# Editing a helical minibinder against a DUF600 protein

A proline stands out at this site on the target, a DUF600 domain-containing protein, offering its rigid, nonpolar ring from a helix. A phenylalanine and a leucine follow along that helix, while polar and charged side chains border the patch.

Target sequence: MNHFDNEFQKYLAELVETGFEFVNNNSEEVDAVYVIGLIETGYFYKVFYEINGYLVKSHKVNEVSDMQYAISPEIAFAMLNKGNQILGSIEELFKNDGREVPVMFKLVYHPKTDKFNSDFSYDKTFTHDKIKTAQDVYEEWFSQVEKLKS

Starting binder, 63 residues: MTKEELIEAYEKIEDKFWDFLGYAASELNRSGDDDESDEIIQAFSNIFDAMEEFEKQLKELLN

This is the structural model for those sequences.
């Protein structure tokens, strides 16, 4: 792999690690870590999880967990801010290599099998729509995954 | 409105709080002002503490 590919794979891993750290890297109960990153009008980073077979948003992980994860605004903000900074690094990596920057990154990590999937898109997701927000894009993906697992 | 419907309504408000935190994180990242970030995070933490106490009292009243 060339330098660009190595750096890009490193940043993708960091996006997942940031989300997995929020649930203490708990491979015993965490079945999947879902990460969405948007680079469209700024940076937007969010995660959701599959824990003990249930799909849950990050602020509700203690509803399905055998643990009591530390869920506070300071901890959540630190995760989101770190994710946003990594998205900024990805944007700079693409620009410095003369590449068109993807708008959307969807990452799925399965701790128990060490399987990793990534999907990237260049199509605008919400800025062409005066009502739609980045949060709506995240909600759409959560709903899509939820339907596939029902 | 049933007890379950009232709890569900509160949970939607709670979801909006965390949605707003995500929006704030994006906007504060753009500004890069660490002092402003610290003040806003503290405000979220104060509201969170109040919401946790309110939720506890609400659930006790509805049981």
């Amino acid at each position: 792999m060339n330098h660009f590919d190595n750096e890009f794979q490193k940043y993708l891993a960091e996006l997942v690690e940031t989300g997995f750290e929020f649930v203490n890297n708990n491979s015993e109960e965490v079945d999947a870590v879902y990460v969405i990153g948007l680079i469209e009008t700024g940076y937007f980073y969010k995660v959701f999880y599959e824990i003990n077979g249930y799909l849950v948003k990050s602020h509700k992980v203690n509803e399905v967990s055998d643990m009591q994860y530390a869920i506070s605004p300071e901890i959540a903000f630190a995760m989101l801010n770190k994710g946003n900074q990594i998205l900024g690094s990805i944007e700079e990596l693409f620009k410095n290599d003369g590449r068109e920057v993807p708008v959307m990154f969807k990452l799925v990590y399965h701790p128990k099998t060490d399987k990793f999937n990534s999907d990237f898109s260049y199509d605008k997701t919400f800025t062409h729509d005066k009502i739609k927000t980045a949060q709506d894009v995240y909600e759409e993906w959560f709903s899509q995954v939820e339907k596939l697992k029902s | 409105m049933t007890k379950e419907e009232l709890i569900e309504a509160y949970e939607k408000i709670e979801d909006k709080f965390w949605d707003f935190l995500g929006y704030a994180a994006s906007e504060l990242n753009r500004s890069g002002d660490d002092d402003e970030s610290d003040e806003i995070i503290q405000a979220f933490s104060n509201i969170f503490d109040a919401m946790e106490e309110f939720e506890k009292q609400l659930k006790e009243l509805l049981n």

The binder meets the site with its first and second helices. Each round edits the baseline, the best binder so far, and is compared with it. All structures and binding effects described here come from computation rather than measurement.

## Round 1. What does D19N/S45Y do?

Predicted binding is much weaker, so the start remains the baseline. On the binder's first helix, Asp19 forms a salt bridge with target Lys46. Neutral Asn19 keeps a hydrogen bond to target Gln135 and avoids the like charge of nearby Glu139, but gives up the bridge. On the second helix, Tyr45 trades serine's hydrogen bond to target Glu74 for bulk against Pro73 and Glu74. Either edit could be responsible.

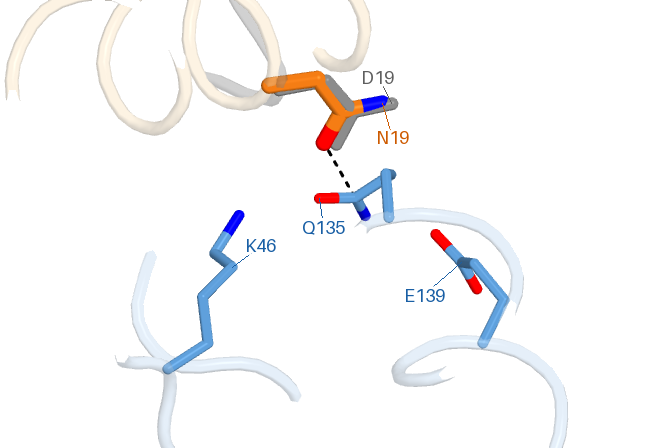
D19N beside target Lys46, Gln135 and Glu139, with the old side chain gray, the new one orange and target residues blue. Here and below, any dashes link polar atoms that lie close in one sampled model; the text follows the consensus of the predictions, so the two can differ.

## Round 2. How does A25Y fare?

It ranks far lower and is dropped. Ala25, on the first helix, nestles against target Phe77 and Leu80. Tyrosine also reaches Asn84, but the binder loses its bridge to target Lys46, its hydrogen bond to the Tyr43 backbone and its tryptophan's contact with Ala76. The large ring probably wedges a close-fitting helix out of position.

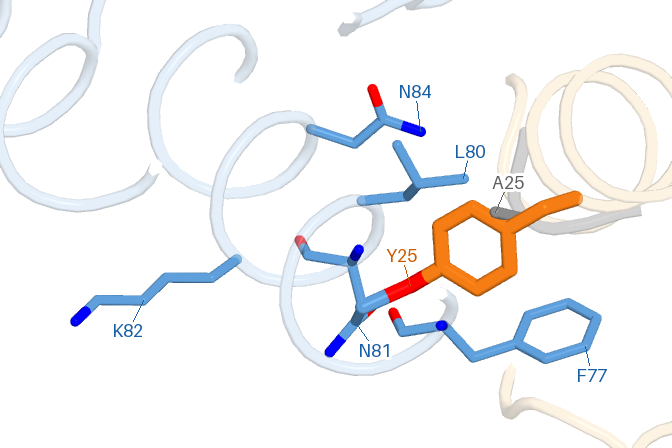
A25Y with target Phe77, Leu80 and Asn84.

## Round 3. What follows from D15N/S45Q?

The ranking is essentially unchanged, and the baseline stays. Asn15, on the first helix, keeps aspartate's hydrogen bond to target His59 but loses the salt bridge to Lys60. Binder Glu14 takes over that bridge, which may compensate. Gln45 rests against target Pro73 instead of hydrogen bonding to Glu74.

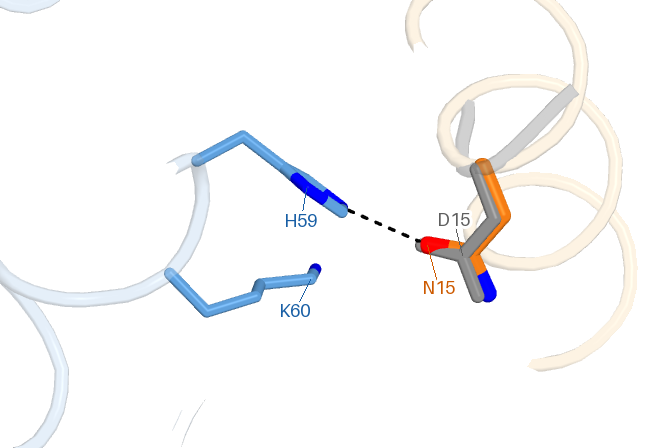
D15N with target His59 and Lys60.

## Round 4. Where does W18N/F48Y rank?

It ranks about level with the baseline and is not adopted. The broad ring of Trp18, on the first helix, spans target His59, Ile71, Ser72, Pro73 and Ala76. Asn18 reaches only His59, though it adds a hydrogen bond there. On the second helix, Tyr48 meets target Pro73 as phenylalanine does. The contacts do not explain why losing so much packing costs so little.

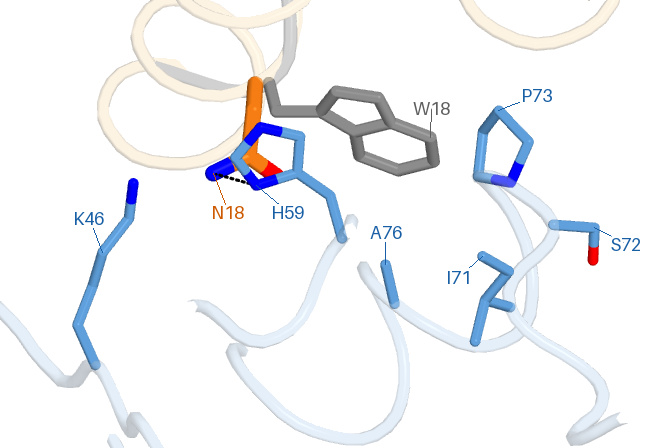
W18N with target His59, Ile71, Ser72, Pro73 and Ala76.

## Round 5. What happens with N29S/S37Y?

Predicted affinity increases, and both edits enter the baseline. Ser37, on the second helix, has no stable partner, whereas Tyr37 reaches target Phe77 and Asn81. On the first helix, the smaller Ser29 retains contact with target Asn84 and adds Tyr43. Binder Ile40 now meets Phe77 too, and the backbone of binder Ala25 hydrogen bonds to Asn84. Fuller burial of the Phe77 ring is a plausible cause, but neither edit can be credited alone.

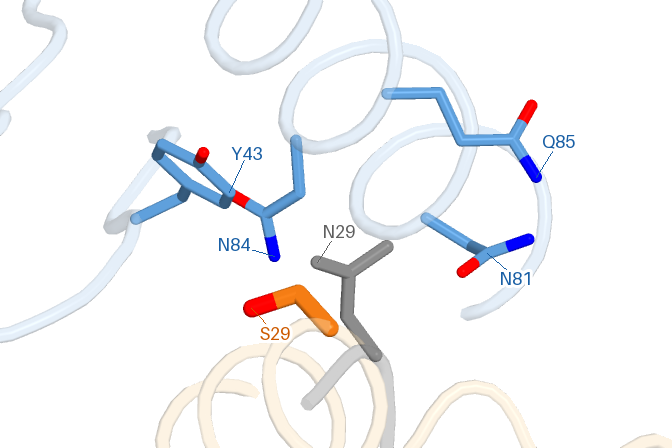
N29S with target Tyr43, Asn81 and Asn84.

## Round 6. How does I40V/S45V compare?

The calculation disfavors the pair, and it is set aside. Val40, on the second helix, still touches target Phe77. Val45 presses against target Pro73 and Glu74, which serine only grazes in this baseline. Other binder residues gain contact with Pro73 and Phe77, but the Ala25 hydrogen bond to target Asn84 and the Ser29 contact with target Tyr43 disappear, suggesting a shift in the fit.

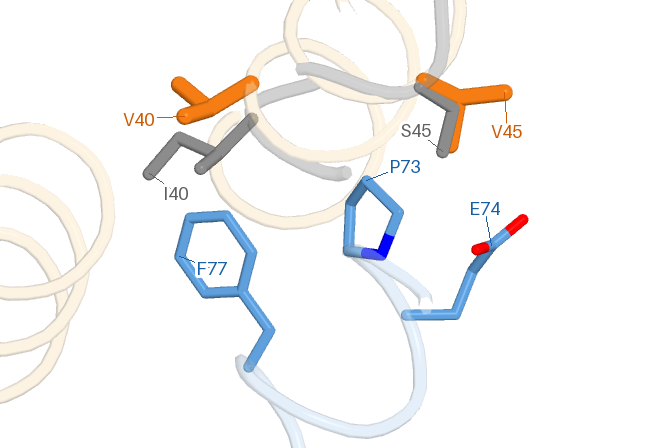
I40V/S45V with target Pro73, Glu74 and Phe77.

## Round 7. What is the effect of L21F/S26N?

Predicted affinity decreases sharply, so neither first-helix edit is kept. Phe21 adds target Pro73 to leucine's contacts with Ala76 and Phe77. Asn26 exchanges serine's hydrogen bond to the target Tyr43 backbone for bonds to the target's Tyr45 backbone and Asn84. Meanwhile, binder Trp18 leaves target Ala76, and binder Ala25 leaves Leu80. The larger side chains may gain their new contacts at the expense of better-fitting ones.

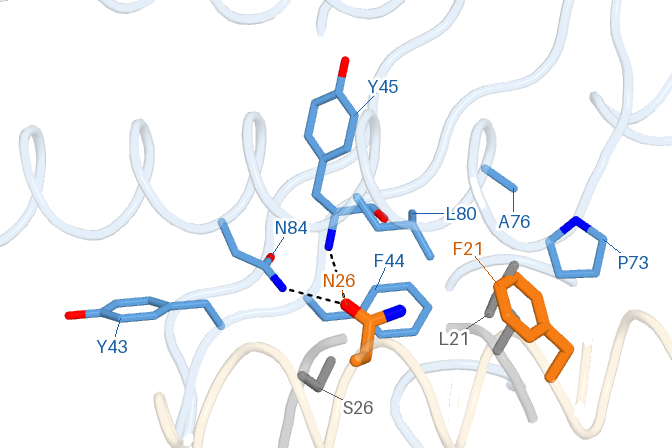
L21F/S26N with target Tyr43, Phe44, Tyr45, Pro73, Ala76 and Asn84.

## Round 8. What does F48I do?

It ranks far lower, and Phe48 stays. Isoleucine still touches target Pro73, but binder Phe17 no longer does. A branched side chain probably cannot reproduce the way the flat phenyl ring fits against the proline and supports its neighbors.

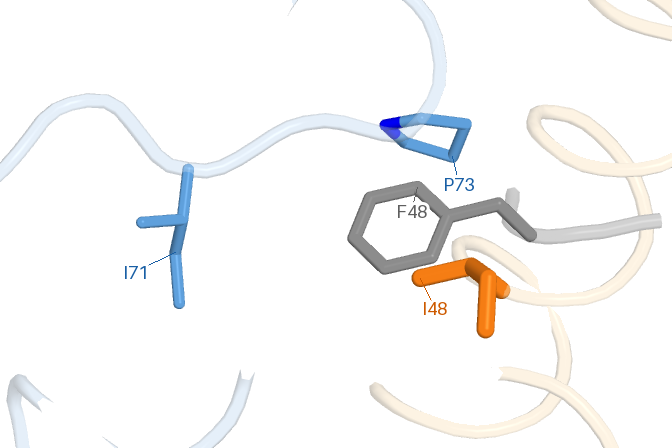
F48I with target Ile71 and Pro73.

## Round 9. How does F17I/A25L fare?

The pair is strongly disfavored by the calculation and discarded. In the baseline, these first-helix residues cover target Pro73 (Phe17) and Phe77 and Leu80 (Ala25). The edited binder cannot be placed reliably, so its contacts are unknown. Crowding at position 25 would agree with round 2, although losing the ring at 17 may also matter.

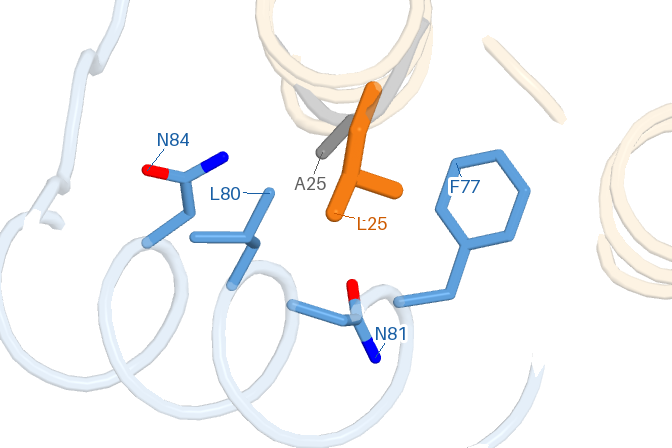
A25L with target Phe77, Leu80, Asn81 and Asn84.

## Round 10. What happens with F48D?

Predicted binding is weaker, and the baseline holds. Asp48 stays in contact with target Pro73, but a small, charged group is probably a poorer cover for that nonpolar ring. Farther away, binder Trp18 loses target Ala76, and binder Ala25 loses its hydrogen bond to Asn84. Why aspartate costs less than isoleucine is unclear from the contacts.

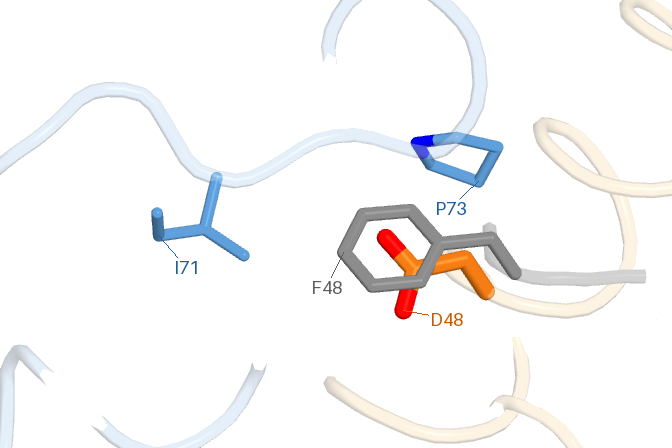
F48D with target Ile71 and Pro73.

## Round 11. Where does D15Y/I40F rank?

It ranks much lower and goes no further. Tyr15 abandons aspartate's partners, target His59 and Lys60, to lie against Gln135 and Glu139 and hydrogen bond to Asp136. Binder Glu14 again picks up Lys60, but binder Asp19 loses its hydrogen bond to Gln135. Phe40, despite its size, fails to hold isoleucine's contact with target Phe77. The penalty could arise at either position.

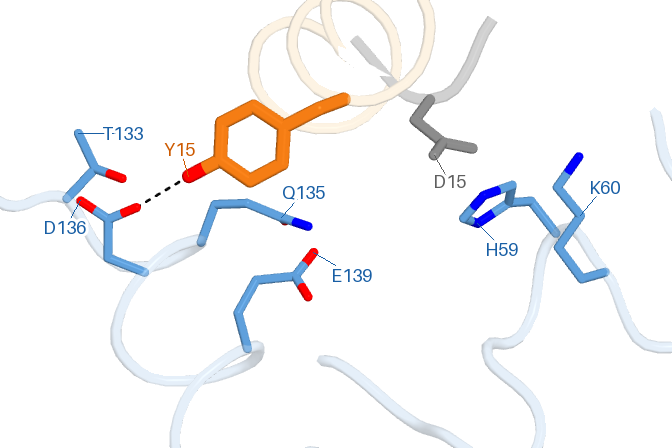
D15Y with target His59, Lys60, Gln135, Asp136 and Glu139.

## Round 12. What follows from I13L?

The calculation favors it, and Leu13 joins the baseline. Neither isoleucine nor leucine makes lasting contact with the target from this first-helix position, so direct contacts offer no explanation. Leucine generally suits helices better and might steady the binder's own fold.

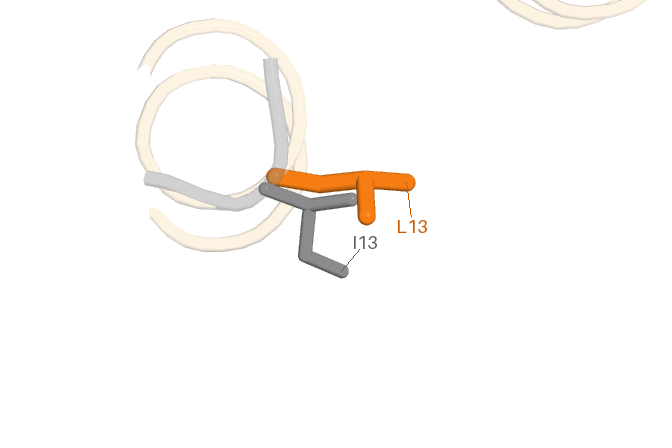
I13L, with no target residue near enough to be drawn.

## Round 13. What does S45V do alone?

Predicted affinity decreases, so Ser45 is retained. Serine merely brushes target Pro73, while valine sits against both Pro73 and Glu74. Binder Tyr23 loses its baseline hydrogen bond to target Thr133 and its contact with Gln135, and binder Ser29 again loses Tyr43. This edit could account for the result of round 6. Since glutamine is tolerated in round 3, valine's branching or nonpolar character is a likelier cause than size.

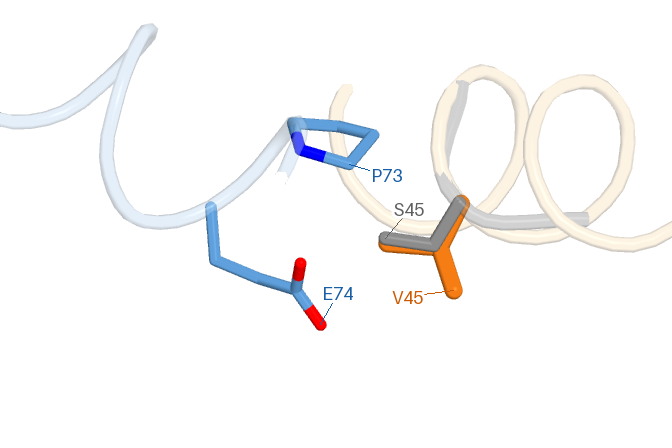
S45V with target Pro73 and Glu74.

## Round 14. How does F48Y fare alone?

Predicted binding is far weaker, and the edit is rejected. Phe48 lies against target Ser72 and Pro73. Tyrosine keeps Pro73 and hydrogen bonds to the Ile71 backbone, but loses Ser72. Accommodating the hydroxyl may displace the ring. The same edit shows no net cost beside W18N in round 4, on an earlier baseline, so its effect may depend on its surroundings, including the bulky Trp18.

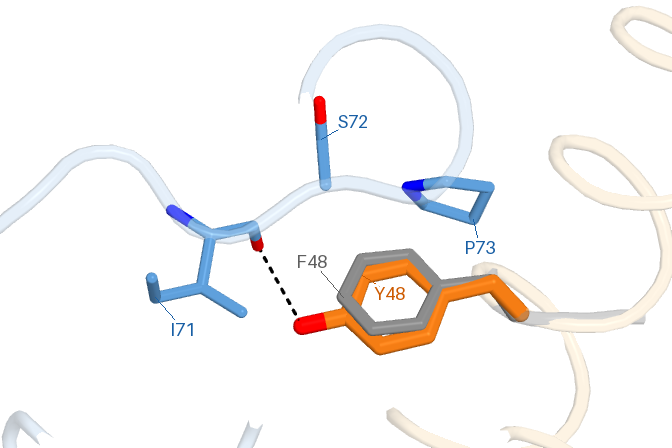
F48Y with target Ile71, Ser72 and Pro73.

## Round 15. How does W18F/I41L compare?

Predicted binding is about the same, leaving the baseline in place. Phe18 keeps target His59, Ile71 and Ala76 but lacks tryptophan's reach to Ser72 and Pro73. Leu41, on the second helix, adds target Pro73 to isoleucine's contacts with Glu74 and Phe77. Binder Asp19 also regains the bridge to target Lys46, which this baseline lacks. Gains and losses may cancel.

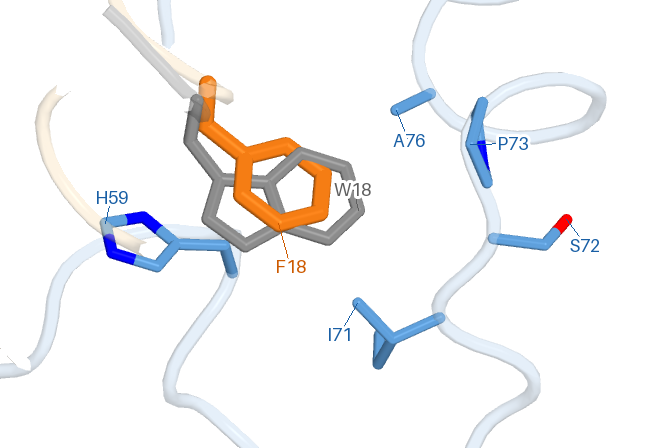
W18F with target His59, Ile71, Ser72, Pro73 and Ala76.

## Round 16. What is the effect of G22A/F48Y?

The pair ranks lower and is not kept. Gly22, on the first helix, scarcely reaches target Leu80, whereas Ala22 contacts Lys46, and the bridge from binder Asp19 to that lysine returns. Tyr48 behaves as in round 14. The smaller penalty against the same baseline suggests that alanine partly offsets the tyrosine, although G22A is untested alone.

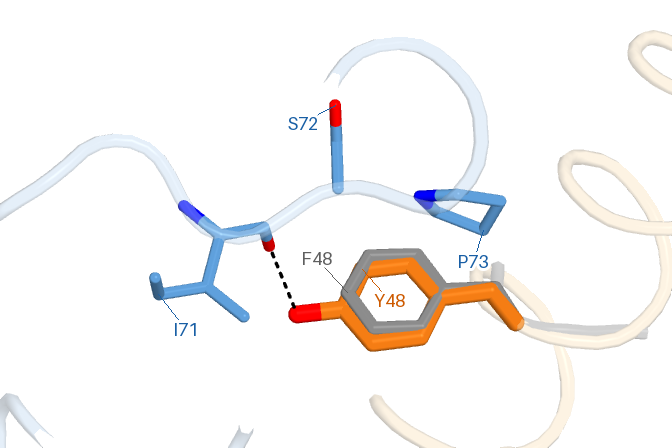
F48Y with target Ile71, Ser72 and Pro73.

## Which design ranks highest?

The design from round 12, carrying I13L/N29S/S37Y, is the overall best. Its predicted binding is much stronger than that of the start, and its interface is modelled with confidence.

Final sequence: MTKEELIEAYEKLEDKFWDFLGYAASELSRSGDDDEYDEIIQAFSNIFDAMEEFEKQLKELLN

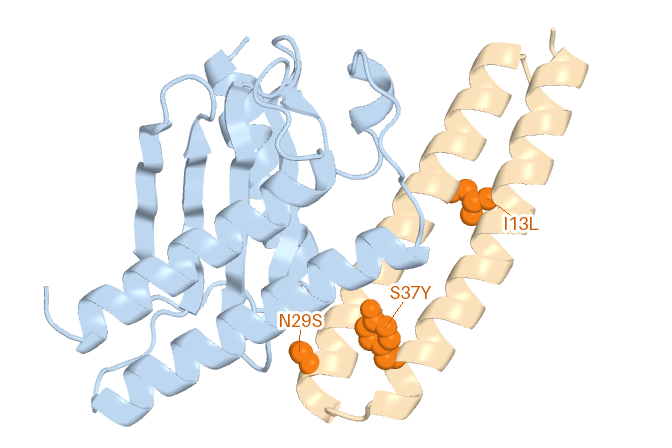
The final complex, with the target pale blue, the binder pale orange and side chains that differ from the start as orange spheres.

## What does this target want from a binder?

The predictions favor snug, nonpolar cover over target Pro73 and Phe77. Binder Phe17, Trp18, Phe44 and Phe48 surround the proline. Position 48 prefers phenylalanine to every single replacement tried, while position 18 is more forgiving, at least in paired edits. Binder Leu21, Ala25, Leu28, Tyr37, Ile40 and Ile41 enclose Phe77, with Tyr37 favored in combination with Ser29. Away from the interface, leucine is preferred to isoleucine at binder position 13.

Around the rim, the favored design uses polar side chains. Binder Asp15 pairs with target His59 and Lys60, while binder Asp19, Tyr23 and Ser26 hydrogen bond to target Gln135, Thr133 and the Tyr43 backbone, respectively.

The predictions argue against bulk at binder position 25, valine at 45, and isoleucine, aspartate or tyrosine at 48. Enlarging 21 with 26, or 15 with 40, is also disfavored, though only as the pairs tried. Many lower-ranking designs gain a contact while disturbing others, so each new interaction is best judged by what it does to the whole fit.